Scientist: The target is a DUF2187 domain-containing protein from unclassified Spounavirinae, possibly a single domain of it.

Target sequence: MYHGNVEVRVSAFVTQEPEGKVELVVGDTYILLDRKGKYQFGRILELYDTHVIMQESDVQGAFTVYYVDIVRVVQRKEQTYERVSAQEG

Starting minibinder: SRRLERLREVFYELAELKASGDGEEFERVFERNRSLFLVFKDLREVEEFLADLAREDGISRREFNVLMAVGEYVYREVRRERQ

Backbone model:
Amino acid sequence: MYHGNVEVRVSAFVTQEPEGKVELVVGDTYILLDRKGKYQFGRILELYDTHVIMQESDVQGAFTVYYVDIVRVVQRKEQTYERVSAQEG
Amino acid sequence: SRRLERLREVFYELAELKASGDGEEFERVFERNRSLFLVFKDLREVEEFLADLAREDGISRREFNVLMAVGEYVYREVRRERQ
């Protein structure tokens, strides 16, 4: 994110066992457990100071997940669309 | 494996019955398959299993939350039976 000639970058890590720290990476798909017991599922589009913007699919609206509400990362899927080589016979 | 395929099928069946509100059929299917759920050592294992299903099958957030609600229920019920 740019403010004039200044780019501001946010790095966010979720502290949890046994992994230690799990990074929230723009472009990757996550399943997050929130403090209300709900699972938030989607690609991270942006990281802000207090929250992330996530989107489940390209045809759905983005939604907000606040860092204070994140209990842990259940699953992280790295974006690797460069090649579709898995299980091609 | 055959056990994992049966677990997958039963989870999806229970999730469908929960979403449709058919509690009587839900309980019948659960009781018929109760022993399958003993493979889970703790709730994190249920979560990991269902998260892997979500990744493999491309299920929606809404469906995943239903699956997790089912998973929590069946895990707790089989542990309560140990008493």

Colleague: All the structures and changes in binding here are predictions, not measurements.

Scientist: Suppose D22S were introduced into the binder. What would happen to its binding?

Colleague: Probably little change at all. Position 22 lies in a binder loop, where neither aspartate nor serine makes lasting contact with the target. The starting design remains the current lead.

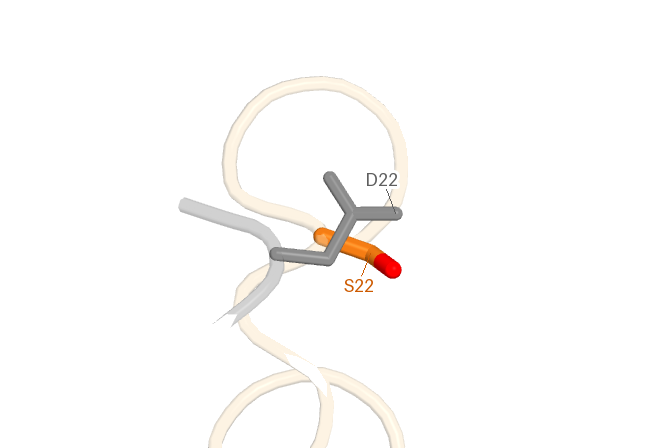
Close-up of D22S, with the old side chain gray and the new one orange; target residues, blue in these views, are too distant to appear. The close-ups each come from a single predicted structure, whose polar contacts are dashed; a bond that most other predictions lack is treated as absent in the text.

Scientist: I'm thinking about N65P for the binder. Worth it?

Colleague: Probably not; binding is predicted to fall sharply. The binder's N65, in helix 4, rests against target Y39 and hydrogen-bonds to its backbone. With proline, no reliable binding arrangement emerges. Proline cannot donate a hydrogen bond and tends to break helices, so both the contact and its support may suffer.

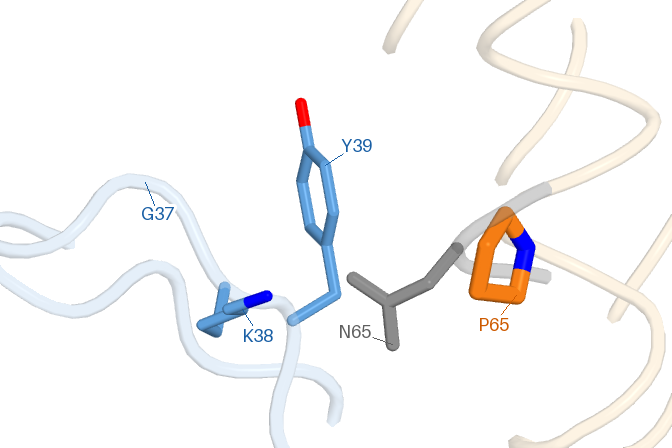
N65P beside target G37, K38 and Y39.

Scientist: Compared with the current lead, does the E27R version bind better?

Colleague: No, predicted binding is on a par. The swap reverses a charge in binder helix 2, but neither side chain engages the target consistently. The lead stands.

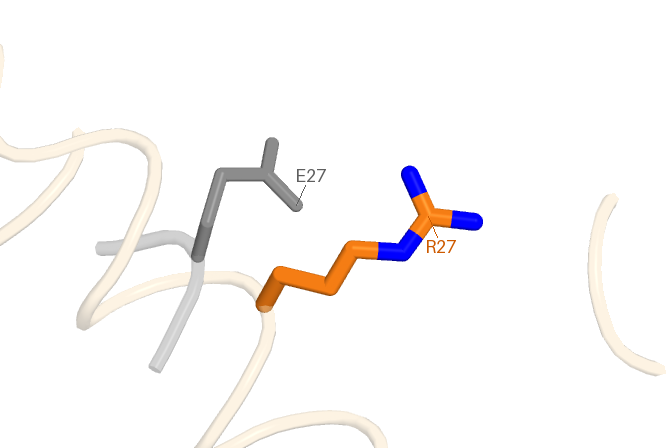
E27R, with no target residue near enough to show.

Scientist: True or false: R61G/E72H strengthens binding to the target.

Colleague: True, predicted binding improves, and this becomes the current lead. Both swaps are in helix 4. The binder's R61 hydrogen-bonds to target Q40, lies against Q40, F41 and F63, and forms a salt bridge with E56. Glycine gives all that up, keeping only the hydrogen bond from its backbone to E56. Binder position 72 just grazes target Y39 before and after. The contacts don't explain the gain, and neither swap can take sole credit.

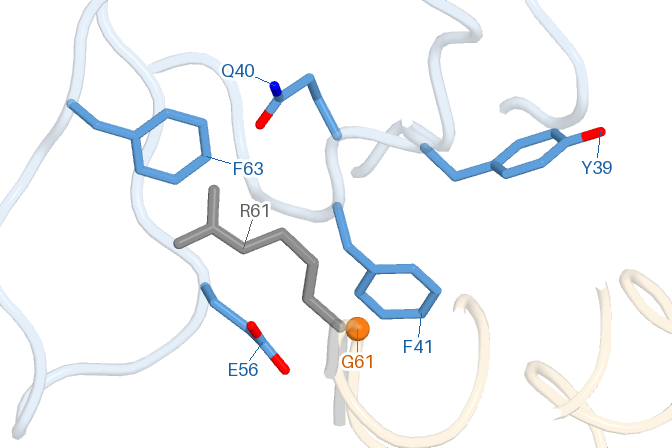
R61G with target Y39, Q40, F41, E56 and F63.

Scientist: If A54W/R55G were the only difference from the current lead, would binding stay the same?

Colleague: No, it is expected to drop steeply. In binder helix 3, A54 sits against target F41 and R55 against target Q75. Tryptophan spreads across T29, I31, F41 and K77, while glycine only brushes K77. The binder's N65 also loses its hydrogen bond to the Y39 backbone. The bulky ring may nudge the binder out of place, or glycine may loosen the helix.

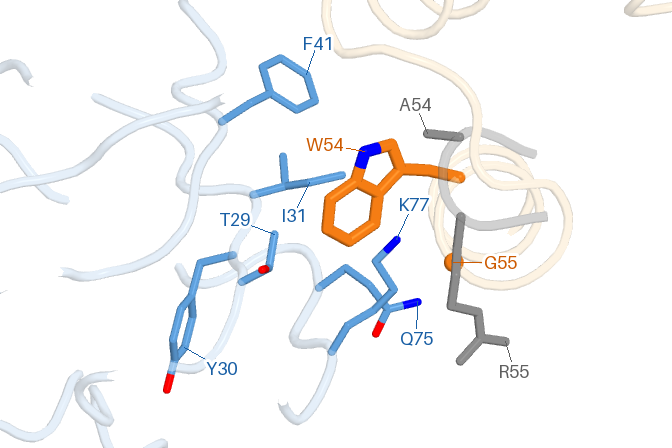
A54W/R55G near target T29, I31, F41, Q75 and K77.

Scientist: Suppose we introduced R44V/N65F. What would happen?

Colleague: Binding would probably weaken greatly, and the model cannot place the binder with confidence. The lead's R44, in helix 3, hydrogen-bonds to the backbone of target E17, forms a salt bridge with E19, and lies against target R72 despite their like charges. Valine cannot make those polar bonds, nor can phenylalanine replace the side-chain hydrogen bond from binder N65 to target Y39. Either loss could be responsible.

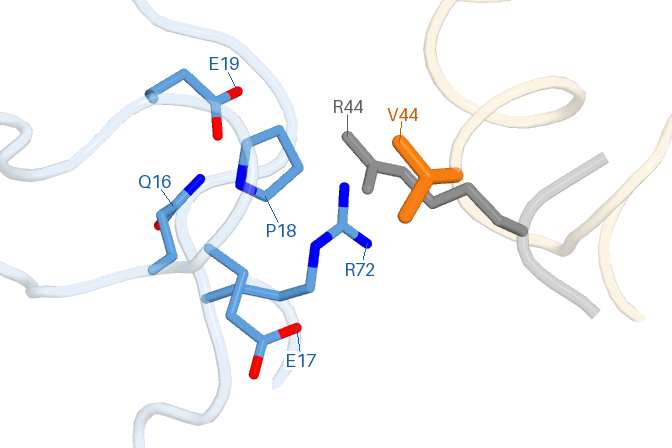
R44V with target Q16, E17, P18, E19 and R72.

Scientist: How about A54I/G61F? Is it worth making?

Colleague: Probably not; predicted binding falls a long way, with no dependable model of the complex. In the lead, binder A54 touches target F41 and the G61 backbone bonds to target E56. Both swaps put a large hydrophobic group in place of a tiny residue, so crowding is plausible, though I can't say at which site.

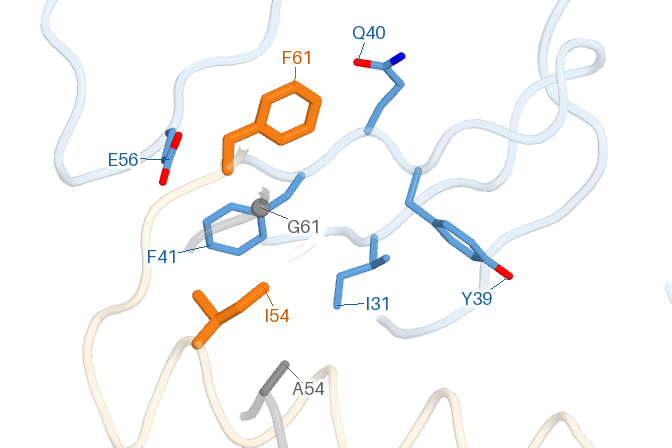
A54I/G61F near target I31, Y39, Q40, F41 and E56.

Scientist: Does R55F/S60T improve on the current lead?

Colleague: Yes, computed binding improves, and both swaps are carried forward. Where the binder's R55 meets only target Q75, phenylalanine nestles among T29, I31, F41, Q75 and K77. An aromatic ring suits the nonpolar I31 and F41, and removes a positive charge near K77. Binder loop position 60 skims target E56 as either serine or threonine, and a hydrogen bond from the binder's A51 backbone to Q75 disappears. The ring looks the likelier source of the gain, but it isn't tested alone.

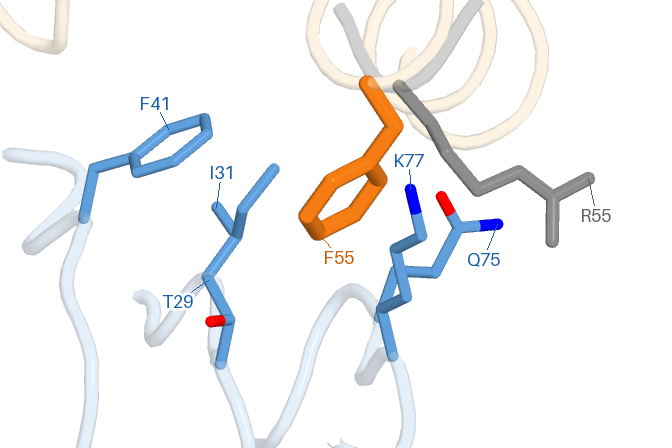
R55F among target T29, I31, F41, Q75 and K77.

Scientist: True or false: Y75L in the binder strengthens binding.

Colleague: True, the prediction improves, making this the current lead. Neither residue at this helix 4 position holds a contact with the target, and a hydrogen bond that the previous lead makes from binder H72 to target Y39 is lost. Leucine favors helices and might steady the binder's fold, but the contacts offer no explanation.

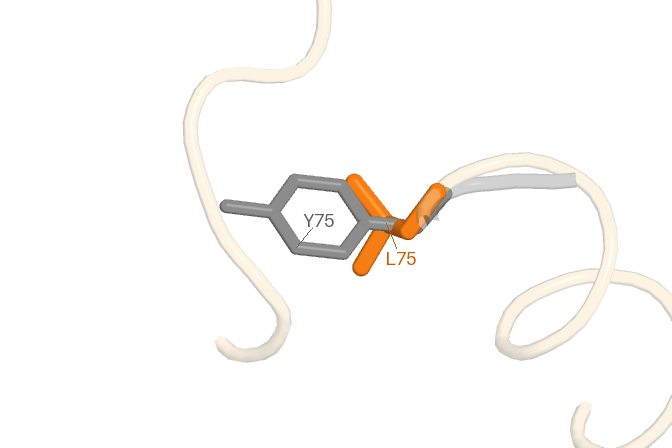
Y75L, with no target residue close enough to draw.

Scientist: With F55N/F64W as the only difference, would binding hold steady?

Colleague: No, a large decrease is predicted. Asparagine at binder position 55 leaves target T29, I31 and F41 and scarcely reaches Q75 and K77. In helix 4, the binder's F64 lies against target I31, Y39 and F41; tryptophan trades F41 for V74. Binder A51 regains its backbone bond to Q75, but D52 loses its hydrogen bond to Q75, A54 leaves F41, and N65 no longer rests against Y39. Poorer coverage of the hydrophobic patch probably matters, and both swaps reduce it.

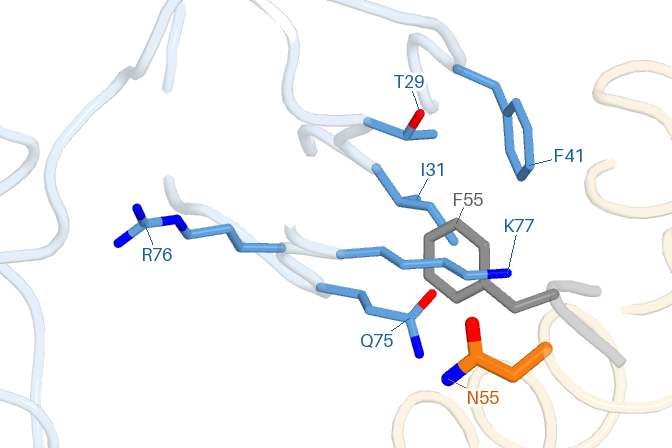
F55N with target T29, I31, F41, Q75 and K77.

Scientist: Suppose the binder carried A51H/I59T. What then?

Colleague: It would likely bind far more weakly, and no convincing docked position is found. The binder's A51, in helix 3, sits against target Q75, while its loop residue I59 lightly touches target F41. Histidine may be too big for the alanine's space, or threonine may remove hydrophobic support from the loop.

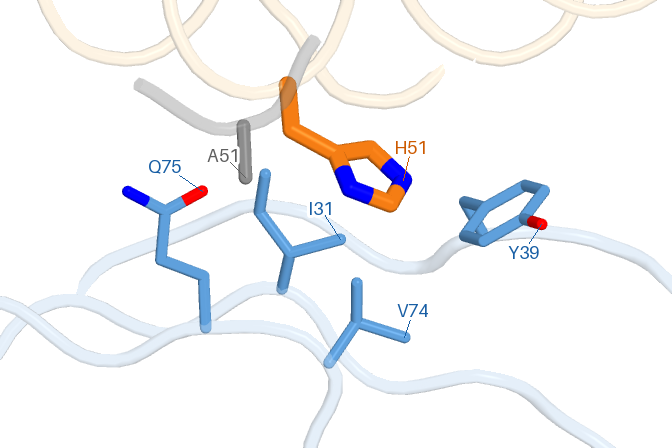
A51H near target I31, Y39, V74 and Q75.

Scientist: I'm considering E5R/R44E. Would that pay off?

Colleague: Probably not; binding is predicted to fall. Binder position 5, in helix 1, has no stable target contact either way. Glutamate at 44 loses the arginine's bonds to target E17 and E19 and hardly meets target R72, despite now having the opposite charge. Binder F64 also parts from target F41. This suggests that pairing with the acidic loop matters more than matching R72.

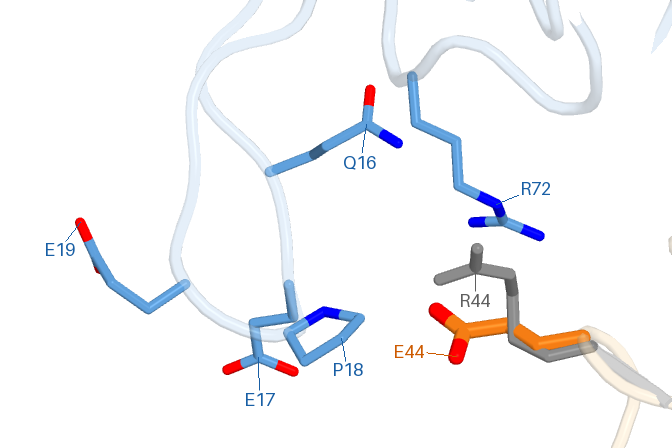
R44E with target Q16, E17, P18, E19 and R72.

Scientist: Next to the current lead, does N65W/M68I bind better?

Colleague: No, modelled binding declines markedly. Tryptophan at binder position 65 still hydrogen-bonds to the backbone of target Y39 but loses the asparagine's snug fit against that residue. A helical turn along, methionine and isoleucine at 68 both touch Y39, and binder H72 gains a hydrogen bond to it. Hydrogen bonds alone appear insufficient; the large ring or the branched isoleucine may fit poorly.

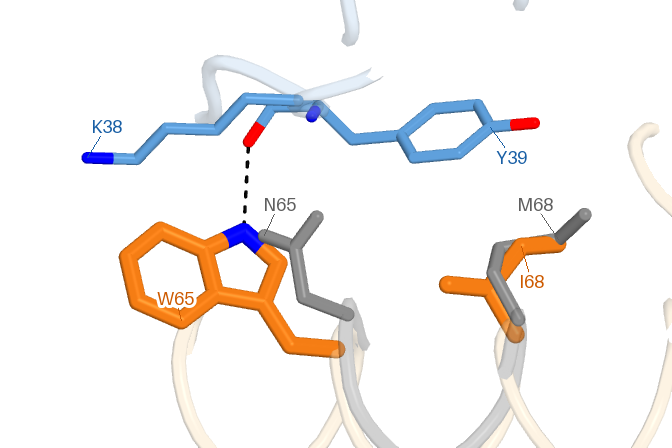
N65W/M68I beside target K38 and Y39.

Scientist: True or false: D52L/N65L strengthens binding.

Colleague: False; predicted binding gets much weaker. Leucine at 52, in binder helix 3, gives up the aspartate's hydrogen bond to target Q75 and makes only glancing contact. Leucine at 65 stays against target Y39 but cannot bond to its backbone. Binder E47 also slips from target V74, and binder F64 from target F41. These polar sites seem to need hydrogen-bonding partners, though their shares of the loss can't be separated.

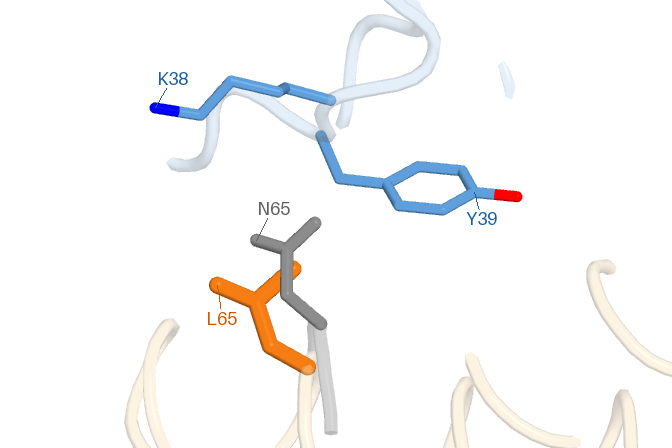
N65L beside target K38 and Y39.

Scientist: If F55I/G61R were the only difference, would binding remain the same?

Colleague: Yes, about the same in the prediction, so the lead is kept. Isoleucine at binder position 55 loses target T29 but retains I31, F41, Q75 and K77. Arginine at 61 restores the hydrogen bond to Q40, the salt bridge with E56 and the contacts with F41 and F63. Meanwhile binder R44 leaves target R72, and binder F64 leaves F41. Position 55 may simply need hydrophobic bulk, although the swaps could be offsetting each other.

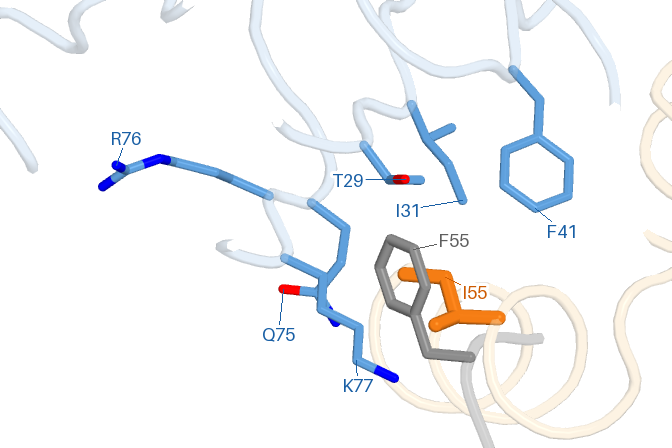
F55I among target T29, I31, F41, Q75 and K77.

Scientist: Suppose R44N were introduced by itself. What would happen to binding?

Colleague: It would probably weaken. Asparagine loses the bonds to the target's E17 backbone and to E19, and only grazes target R72. This design isolates binder position 44, and suggests that polarity is not enough without arginine's reach and positive charge.

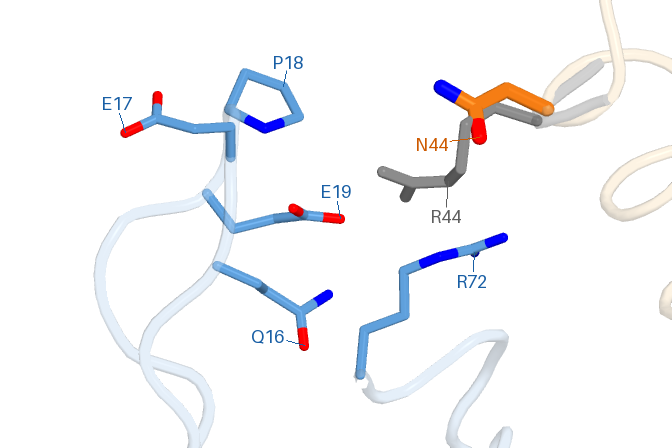
R44N with target Q16, E17, P18, E19 and R72.

Scientist: And E47A/F64W, is that worth it?

Colleague: Probably not; a large fall in binding is predicted, and the binder shifts on the target. Its E47, in helix 3, hydrogen-bonds to target Y39, lies against Y39 and V74, and forms a salt bridge with target R72. Alanine keeps only a nonpolar contact with Y39. Tryptophan at 64 holds I31 and F41 but loses Y39. Binder L43 moves against Y39, while R44 lets go of E17, E19 and R72. Losing the glutamate's anchoring or enlarging the ring could each cause the shift.

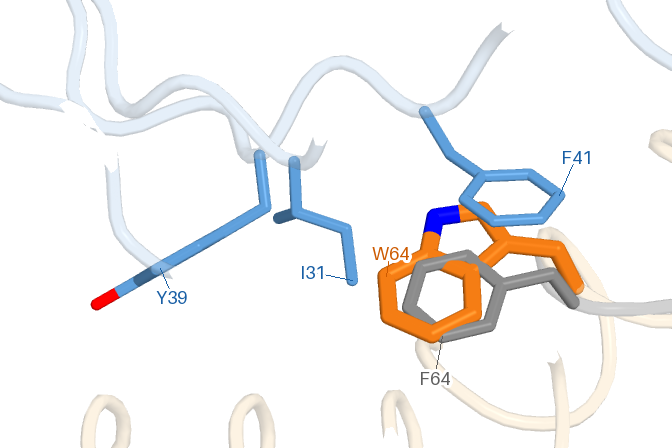
F64W with target I31, Y39 and F41, the old binder overlaid on the new pose.

Scientist: Which design is best overall?

Colleague: The one carrying R55F/S60T/R61G/E72H/Y75L. It is predicted to bind far better than the start, with a confidently modelled interface.

Final sequence: SRRLERLREVFYELAELKASGDGEEFERVFERNRSLFLVFKDLREVEEFLADLAFEDGITGREFNVLMAVGHYVLREVRRERQ

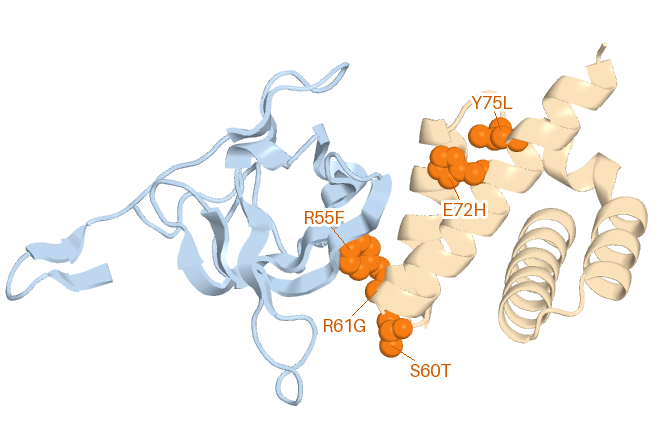
The final complex, with the target pale blue, the binder pale orange and side chains that differ from the start as orange spheres.

Scientist: So what does this target want from a binder?

Colleague: The predictions favor hydrophobic cover from binder helices 3 and 4 over target I31, Y39 and F41. That means phenylalanine, or perhaps isoleucine, at 55, phenylalanine at 64 and methionine at 68, with small alanines at 51 and 54.

Around that patch, they favor specific polar partners: binder R44 for target E17 and E19, E47 for Y39 and R72, D52 for Q75, and N65 for the Y39 backbone. Binder position 61 bonds to target E56 through its backbone, so glycine suffices. Leucine at binder position 75 helps, apparently indirectly.

They argue against shortening or reversing the charge of the binder's R44, replacing N65, or stripping hydrophobic bulk from 55. Larger residues at 51 and 54, phenylalanine at 61 and tryptophan at 64 also look risky. Those appear only in paired swaps, so the evidence against each is less direct.